# Redesigning a nanobody against a BolA family regulator

The target is a BolA family transcriptional regulator from Alphaproteobacteria, possibly a single domain of it. The site spans two helices, the edge of a strand and nearby loops, including the acidic tail.

Target: MSAMAAAIETKLREAFAPQSLIVRDVSANHAGHAGARPGGQTHFEVEIACAAFNGLNRLAMHRAVMGQLDDEFAGTLHALNIKAKGVTED

Starting nanobody, 117 residues: QVQLAESGGGLVQPGGSLRLSCSASGGLFGIRSMGWYRQAPGKQRELVASINLKGGGKTNYADSVKGRFTISRDNVEKRVYLEMNNLKPEDTAVYYCNALRNYRVYWGQGTQVTVSS

Numbering is sequential along each chain, with no antibody scheme. Substitutions are always in the nanobody, and each mutant is compared with the parent sequence, the best design so far. All structures and binding changes are computed, not measured.

## R32I, K58R and Y103D

Problem: In the nanobody, Arg32 lies against target Leu56, Lys58 forms a salt bridge with target Glu89, and Tyr103 covers target Ala60, Arg63 and Ala64. What happens when all three change?

Solution: The mutant is predicted to bind worse, with no reliable pose. Aspartate might complement Arg63, but probably covers the two alanines poorly.

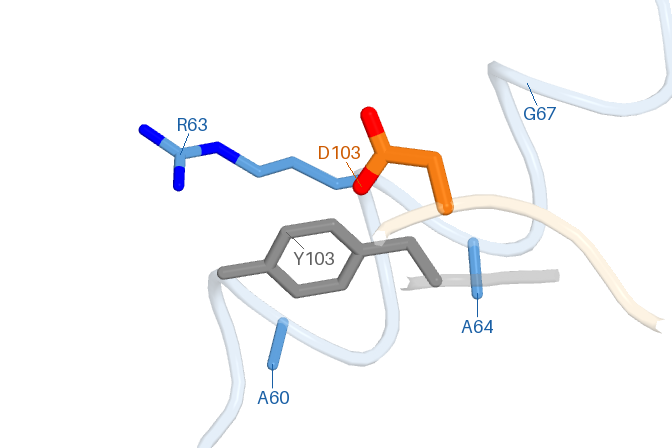
Y103D near target Ala60, Arg63 and Ala64, with the old side chain gray, the new one orange and target residues blue. Each close-up shows one of several predicted models, with close polar atoms joined by dashes; only those that persist from model to model count as bonds in the text.

## S33L, K58R and Y103K

Problem: Ser33 only grazes target Ala52. How does leucine fare there, alongside arginine at 58 and lysine at 103?

Solution: Predicted binding is much weaker, and the placement is uncertain. Lys103 would bring positive charge near target Arg63, though any of the substitutions could contribute.

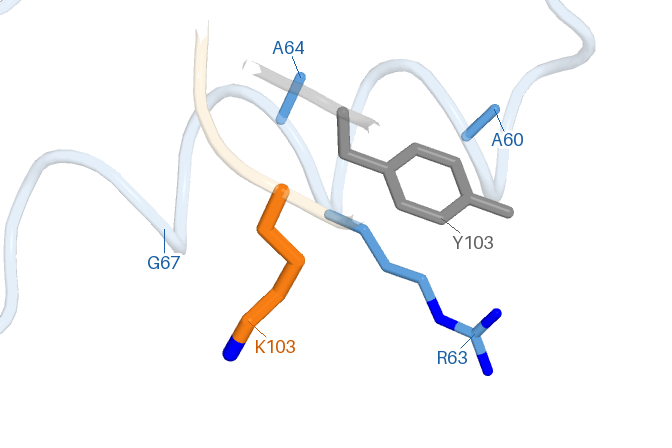
Y103K beside target Ala60, Arg63 and Ala64.

## S33L and L100I

Problem: Leu100, in CDR3, rests on target Leu56. What does its isomer do, together with leucine at 33?

Solution: This mutant ranks far lower, without a dependable pose. Both substitutions alter the shape near target Ala52 and Leu56, where room may be limited.

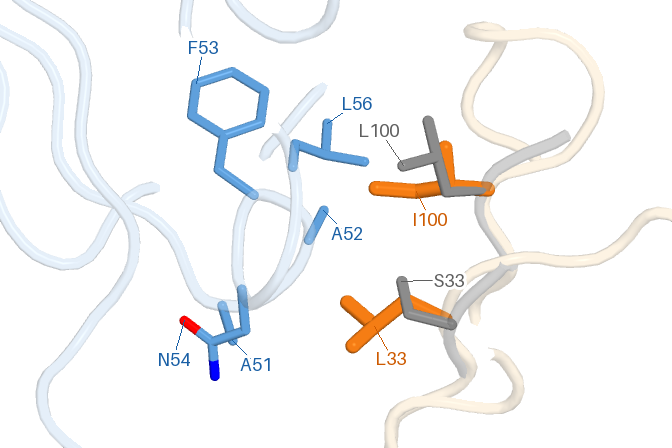
S33L and L100I laid onto the parent's pose, near target Ala52 and Leu56.

## R32H and Y103W

Problem: Arg32 meets target Leu56, and Tyr103 the helix at target Ala60, Arg63 and Ala64. How do histidine and tryptophan compare?

Solution: Predicted binding is stronger, and this becomes the parent sequence. His32 hydrogen bonds to the backbone of target Asn54 and contacts Gly55 and Leu56. Trp103 keeps the same helix partners, while nanobody Val105 loses target Ala15. The added hydrogen bond and broader ring could both help.

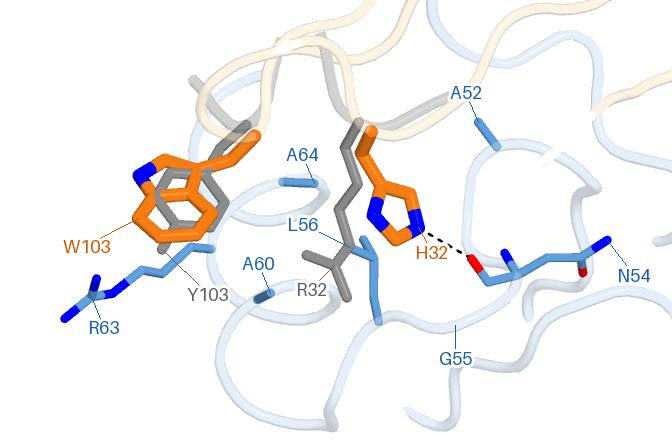
Y103W and R32H with target Asn54, Gly55, Leu56, Ala60, Arg63 and Ala64.

## H32L and L100W

Problem: His32 holds the target's Asn54 to Leu56 loop, and Leu100 now touches target Ala52 and Leu56. What do leucine and tryptophan bring?

Solution: The mutant is predicted to bind much worse and has no trustworthy pose. Leucine cannot make histidine's side-chain hydrogen bond, and tryptophan may crowd the loop.

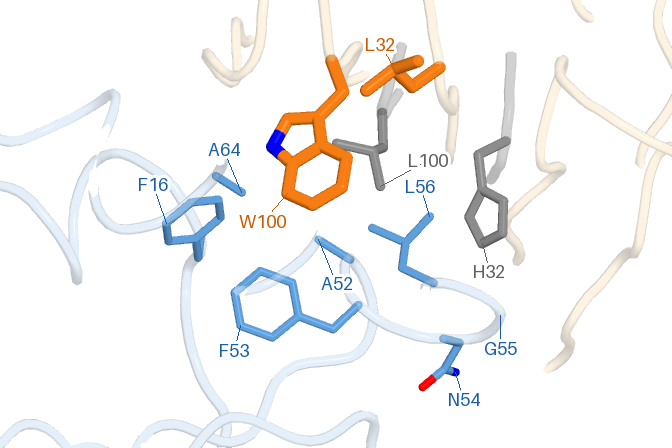
L100W and H32L around target Ala52, Asn54, Gly55 and Leu56.

## S50D and L100I

Problem: Ser50 brushes target Ala51 and Asn54, beside Leu100's partner Ala52. What follows from aspartate at 50 and isoleucine at 100?

Solution: The pair ranks far lower, and its docking is unresolved. Burying an unpaired charge could be costly, although Ile100 is also a suspect.

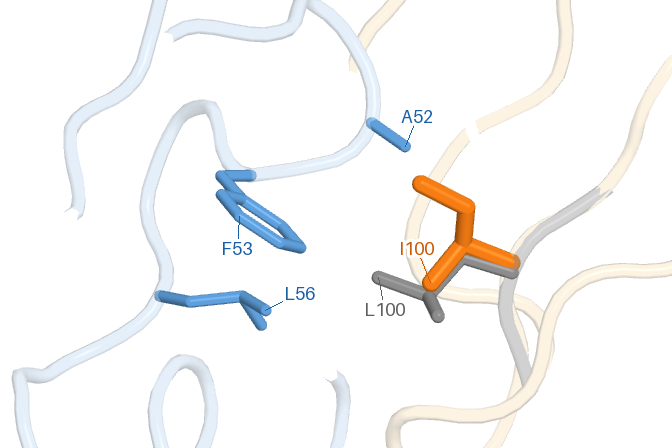
L100I laid onto the parent's pose, beside target Ala52, Phe53 and Leu56.

## H32Y and W103R

Problem: His32 bonds to the target's loop backbone, while Trp103 covers the helix. How do tyrosine and arginine fill these roles?

Solution: Predicted binding is far weaker, with no clear pose. Arg103 may be repelled by target Arg63, and tyrosine may overreach histidine's hydrogen-bonding position.

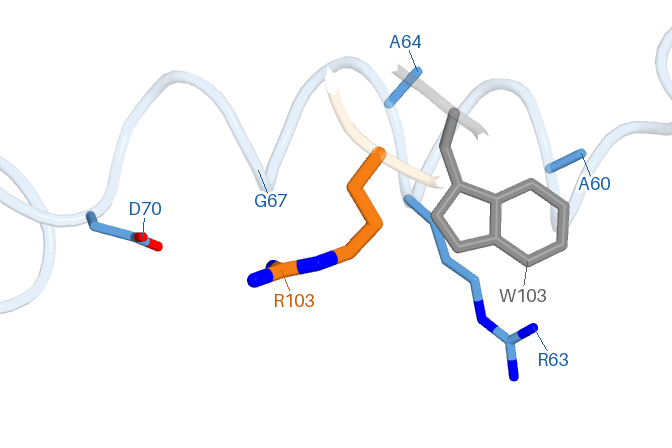
W103R near target Ala60, Arg63, Ala64 and Asp70.

## S50K and W103Y

Problem: Ser50 sits at the edge of target Ala51 and Asn54, and Trp103 on the helix. What if 50 becomes lysine and 103 returns to tyrosine?

Solution: The mutant ranks much lower and lacks a convincing pose. Tyr103 was compatible with the starting interface, so suspicion leans toward the long, charged Lys50.

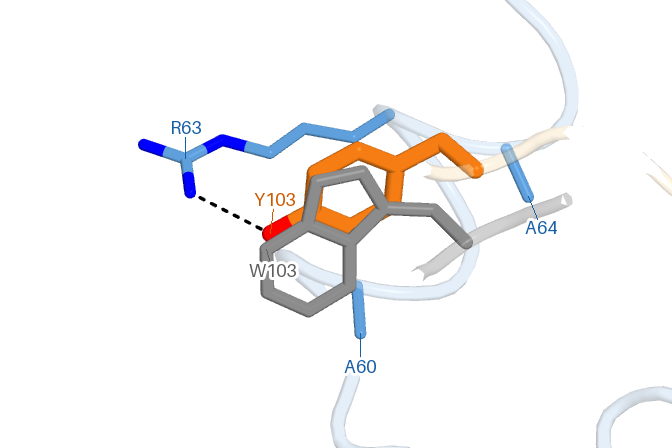
W103Y against target Ala60, Arg63 and Ala64.

## H32R and S33I

Problem: His32 engages target Asn54 through Leu56, while Ser33 skims Ala52. What does restoring arginine do next to an isoleucine?

Solution: It is predicted to bind worse, and the pose shifts. Arg32 has no lasting contact, and Ile33 takes over target Leu56 from Leu100. New contacts form, including one from Trp103 to target Gln68, but Trp107 loses target Ala15 and Ala17. The gains apparently do not cover the losses.

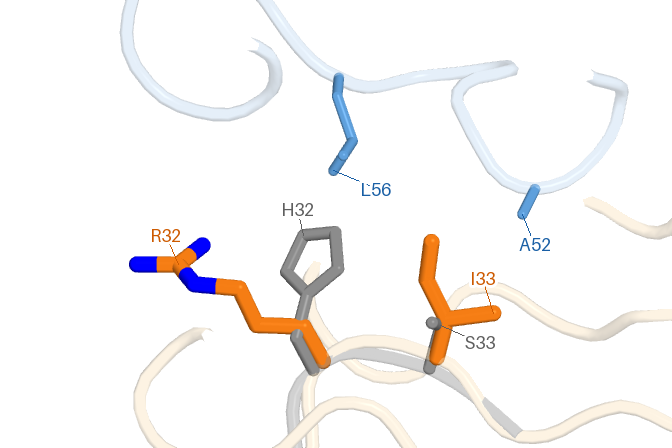
H32R and S33I near target Ala52 and Leu56, with the parent laid onto the new pose.

## L100Y and V105F

Problem: Leu100 contacts target Ala52 and Leu56, and Val105 target Phe16. What is the effect of two aromatic rings?

Solution: Predicted binding is much weaker, with no credible placement. As with Trp100, excess bulk is a plausible cause.

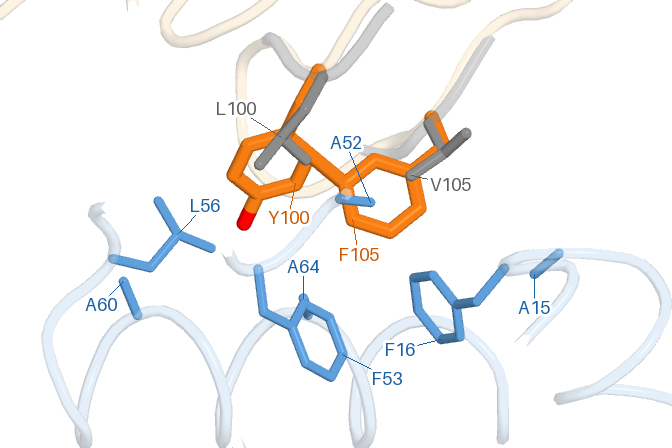
V105F and L100Y among target Phe16, Ala52, Phe53 and Leu56.

## N52Y, K58R and L100T

Problem: Nanobody Asn52 grazes target Asn54 and Gly55, Lys58 now has no stable partner, and Leu100 touches target Ala52 and Leu56. How does this trio of substitutions fare?

Solution: The mutant ranks higher and becomes the parent sequence. Thr100 keeps Leu56 and hydrogen bonds to the backbone of target Ala52, while Tyr52 settles against Gly55. Arg58 makes no consistent contact. Val105 gains target Ala52, and Trp107 gains Phe16. Threonine's small size and hydroxyl may suit this loop, but its effect is not isolated.

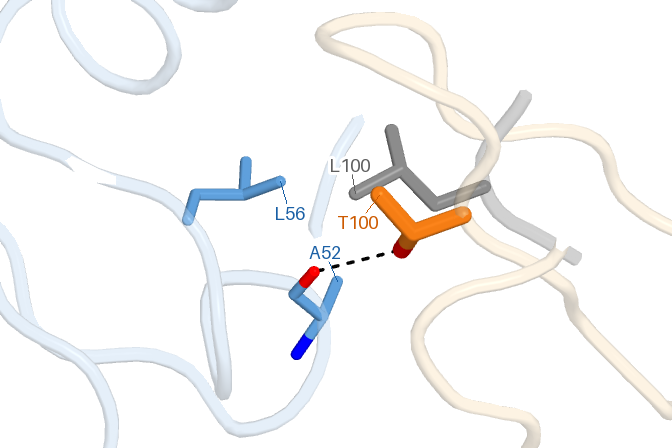
L100T with target Ala52 and Leu56.

## S33T, N102G and W103Y

Problem: Ser33 lightly touches target Ala51, Ala52 and Asn54, Asn102 grazes target Leu56, and Trp103 covers the helix. What do threonine, glycine and tyrosine change?

Solution: This one is predicted to bind far worse, and its pose is uncertain. Glycine may loosen CDR3, tyrosine offers less surface, and threonine may crowd position 33.

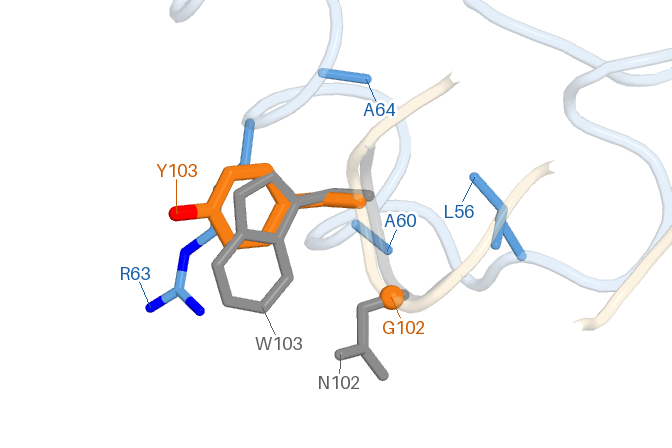
W103Y and N102G near target Leu56, Ala60, Arg63 and Ala64.

## F29D and G57D

Problem: Neither Phe29 in CDR1 nor Gly57 in CDR2 consistently touches the target. What happens with aspartate at both?

Solution: Predicted binding is stronger, and both are carried forward. Neither aspartate finds a stable partner, so the contacts do not explain the gain.

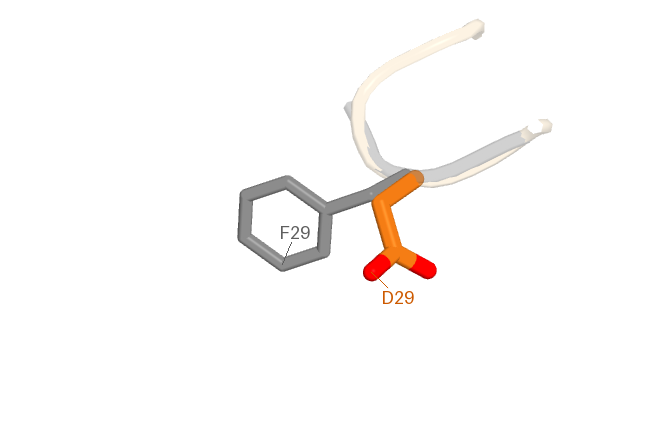
F29D, with no target residue close enough to be drawn.

## Y52Q and R104K

Problem: Tyr52 lies against target Gly55, while Arg104 has no regular partner. How do glutamine and lysine compare?

Solution: The mutant is predicted to bind better and is the new parent sequence. Gln52 reaches both target Asn54 and Gly55, perhaps because a flexible amide fits this polar turn. Lys104 stays unengaged, though an indirect contribution is possible.

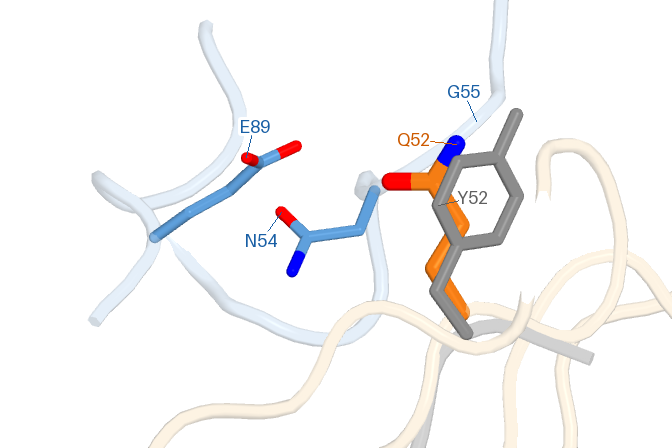
Y52Q near target Asn54, Gly55 and Glu89.

## S33L and T59H

Problem: Ser33 skims target Ala51, Ala52 and Asn54, and Thr59 brushes target Glu89 and Asp90. What do larger side chains do here?

Solution: The mutant ranks lower. Leu33 presses against Ala52 and Asn54, while His59 has no firm contact. Nanobody Arg45 and Lys66 gain polar contacts, but His32 loses target Gly55, Arg45 loses Ala17, and Leu47 loses Gln19. Leucine may be nudging the interface out of place.

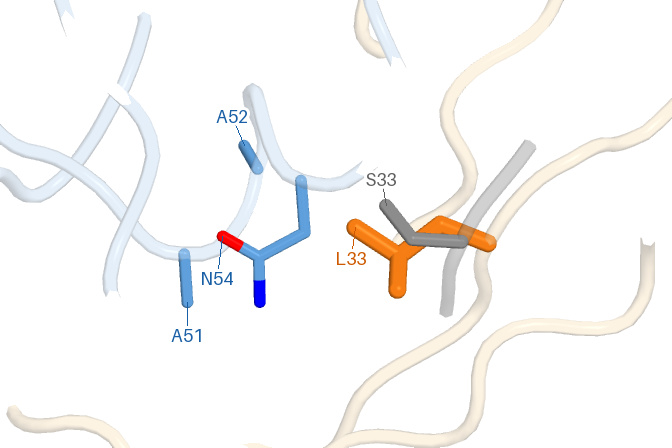
S33L beside target Ala51, Ala52 and Asn54.

## S50T and R58L

Problem: Ser50 grazes target Ala51 and Asn54, and Arg58 by now forms a salt bridge with target Glu89. What comes of threonine and leucine?

Solution: Predicted binding is weaker. Thr50 rests against Ala51, but Leu58 loses Glu89. The missing charge pair probably outweighs the added packing.

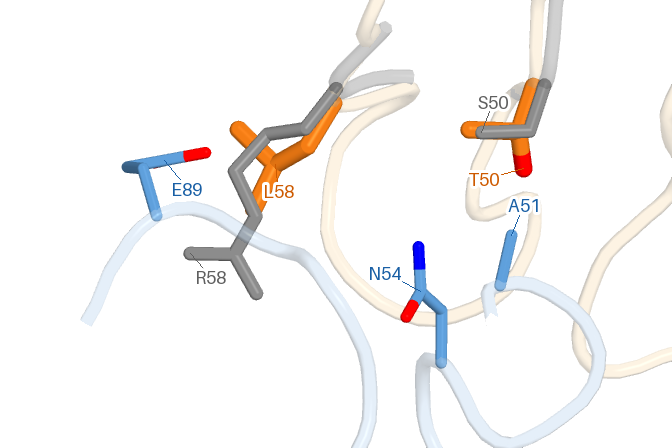
S50T and R58L with target Ala51, Asn54 and Glu89.

## The resulting design

The best design is the Y52Q and R104K mutant. Relative to the start, it carries F29D, R32H, N52Q, G57D, K58R, L100T, Y103W and R104K. It ranks far higher, and its interface is predicted with confidence.

Final nanobody: QVQLAESGGGLVQPGGSLRLSCSASGGLDGIHSMGWYRQAPGKQRELVASIQLKGGDRTNYADSVKGRFTISRDNVEKRVYLEMNNLKPEDTAVYYCNATRNWKVYWGQGTQVTVSS

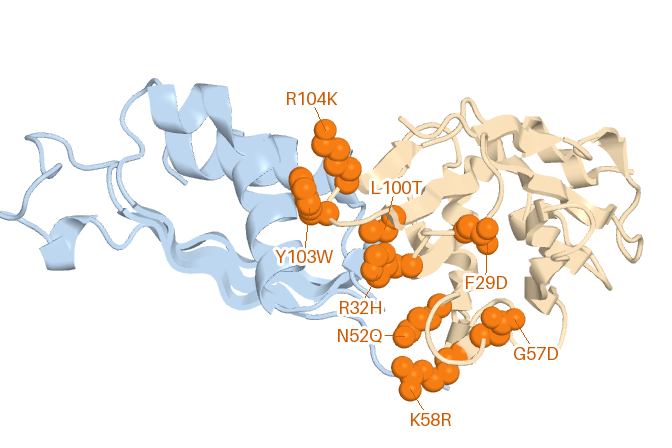
The final complex, with the target pale blue, the nanobody pale orange and side chains that differ from the start as orange spheres.

## What this target wants

Every mutant combines substitutions, so preferences at single positions are inferences.

On the target helix at Ala60, Arg63 and Ala64, the predictions favor a broad aromatic, the nanobody's Trp103. Along the target's Ala52 to Leu56 loop, they favor modest polar side chains: His32, Gln52 and Thr100, the last bonding to the backbone.

The target's acidic tail suits positive charge, with nanobody Arg58 pairing with Glu89 and Lys66 with Asp90. Nanobody Asn60 adds a hydrogen bond to the backbone of target Thr88. Nanobody Tyr37, Arg45, Leu47, Val105 and Trp107 supply packing across target Ala15 to Gln19, Ala51 and Ala52.

The predictions argue against charge at nanobody position 103, isoleucine or aromatics at 100, and losing the positive charge at 58. They also favor keeping serine at 33 and 50, since every mutant that enlarges either ranks lower.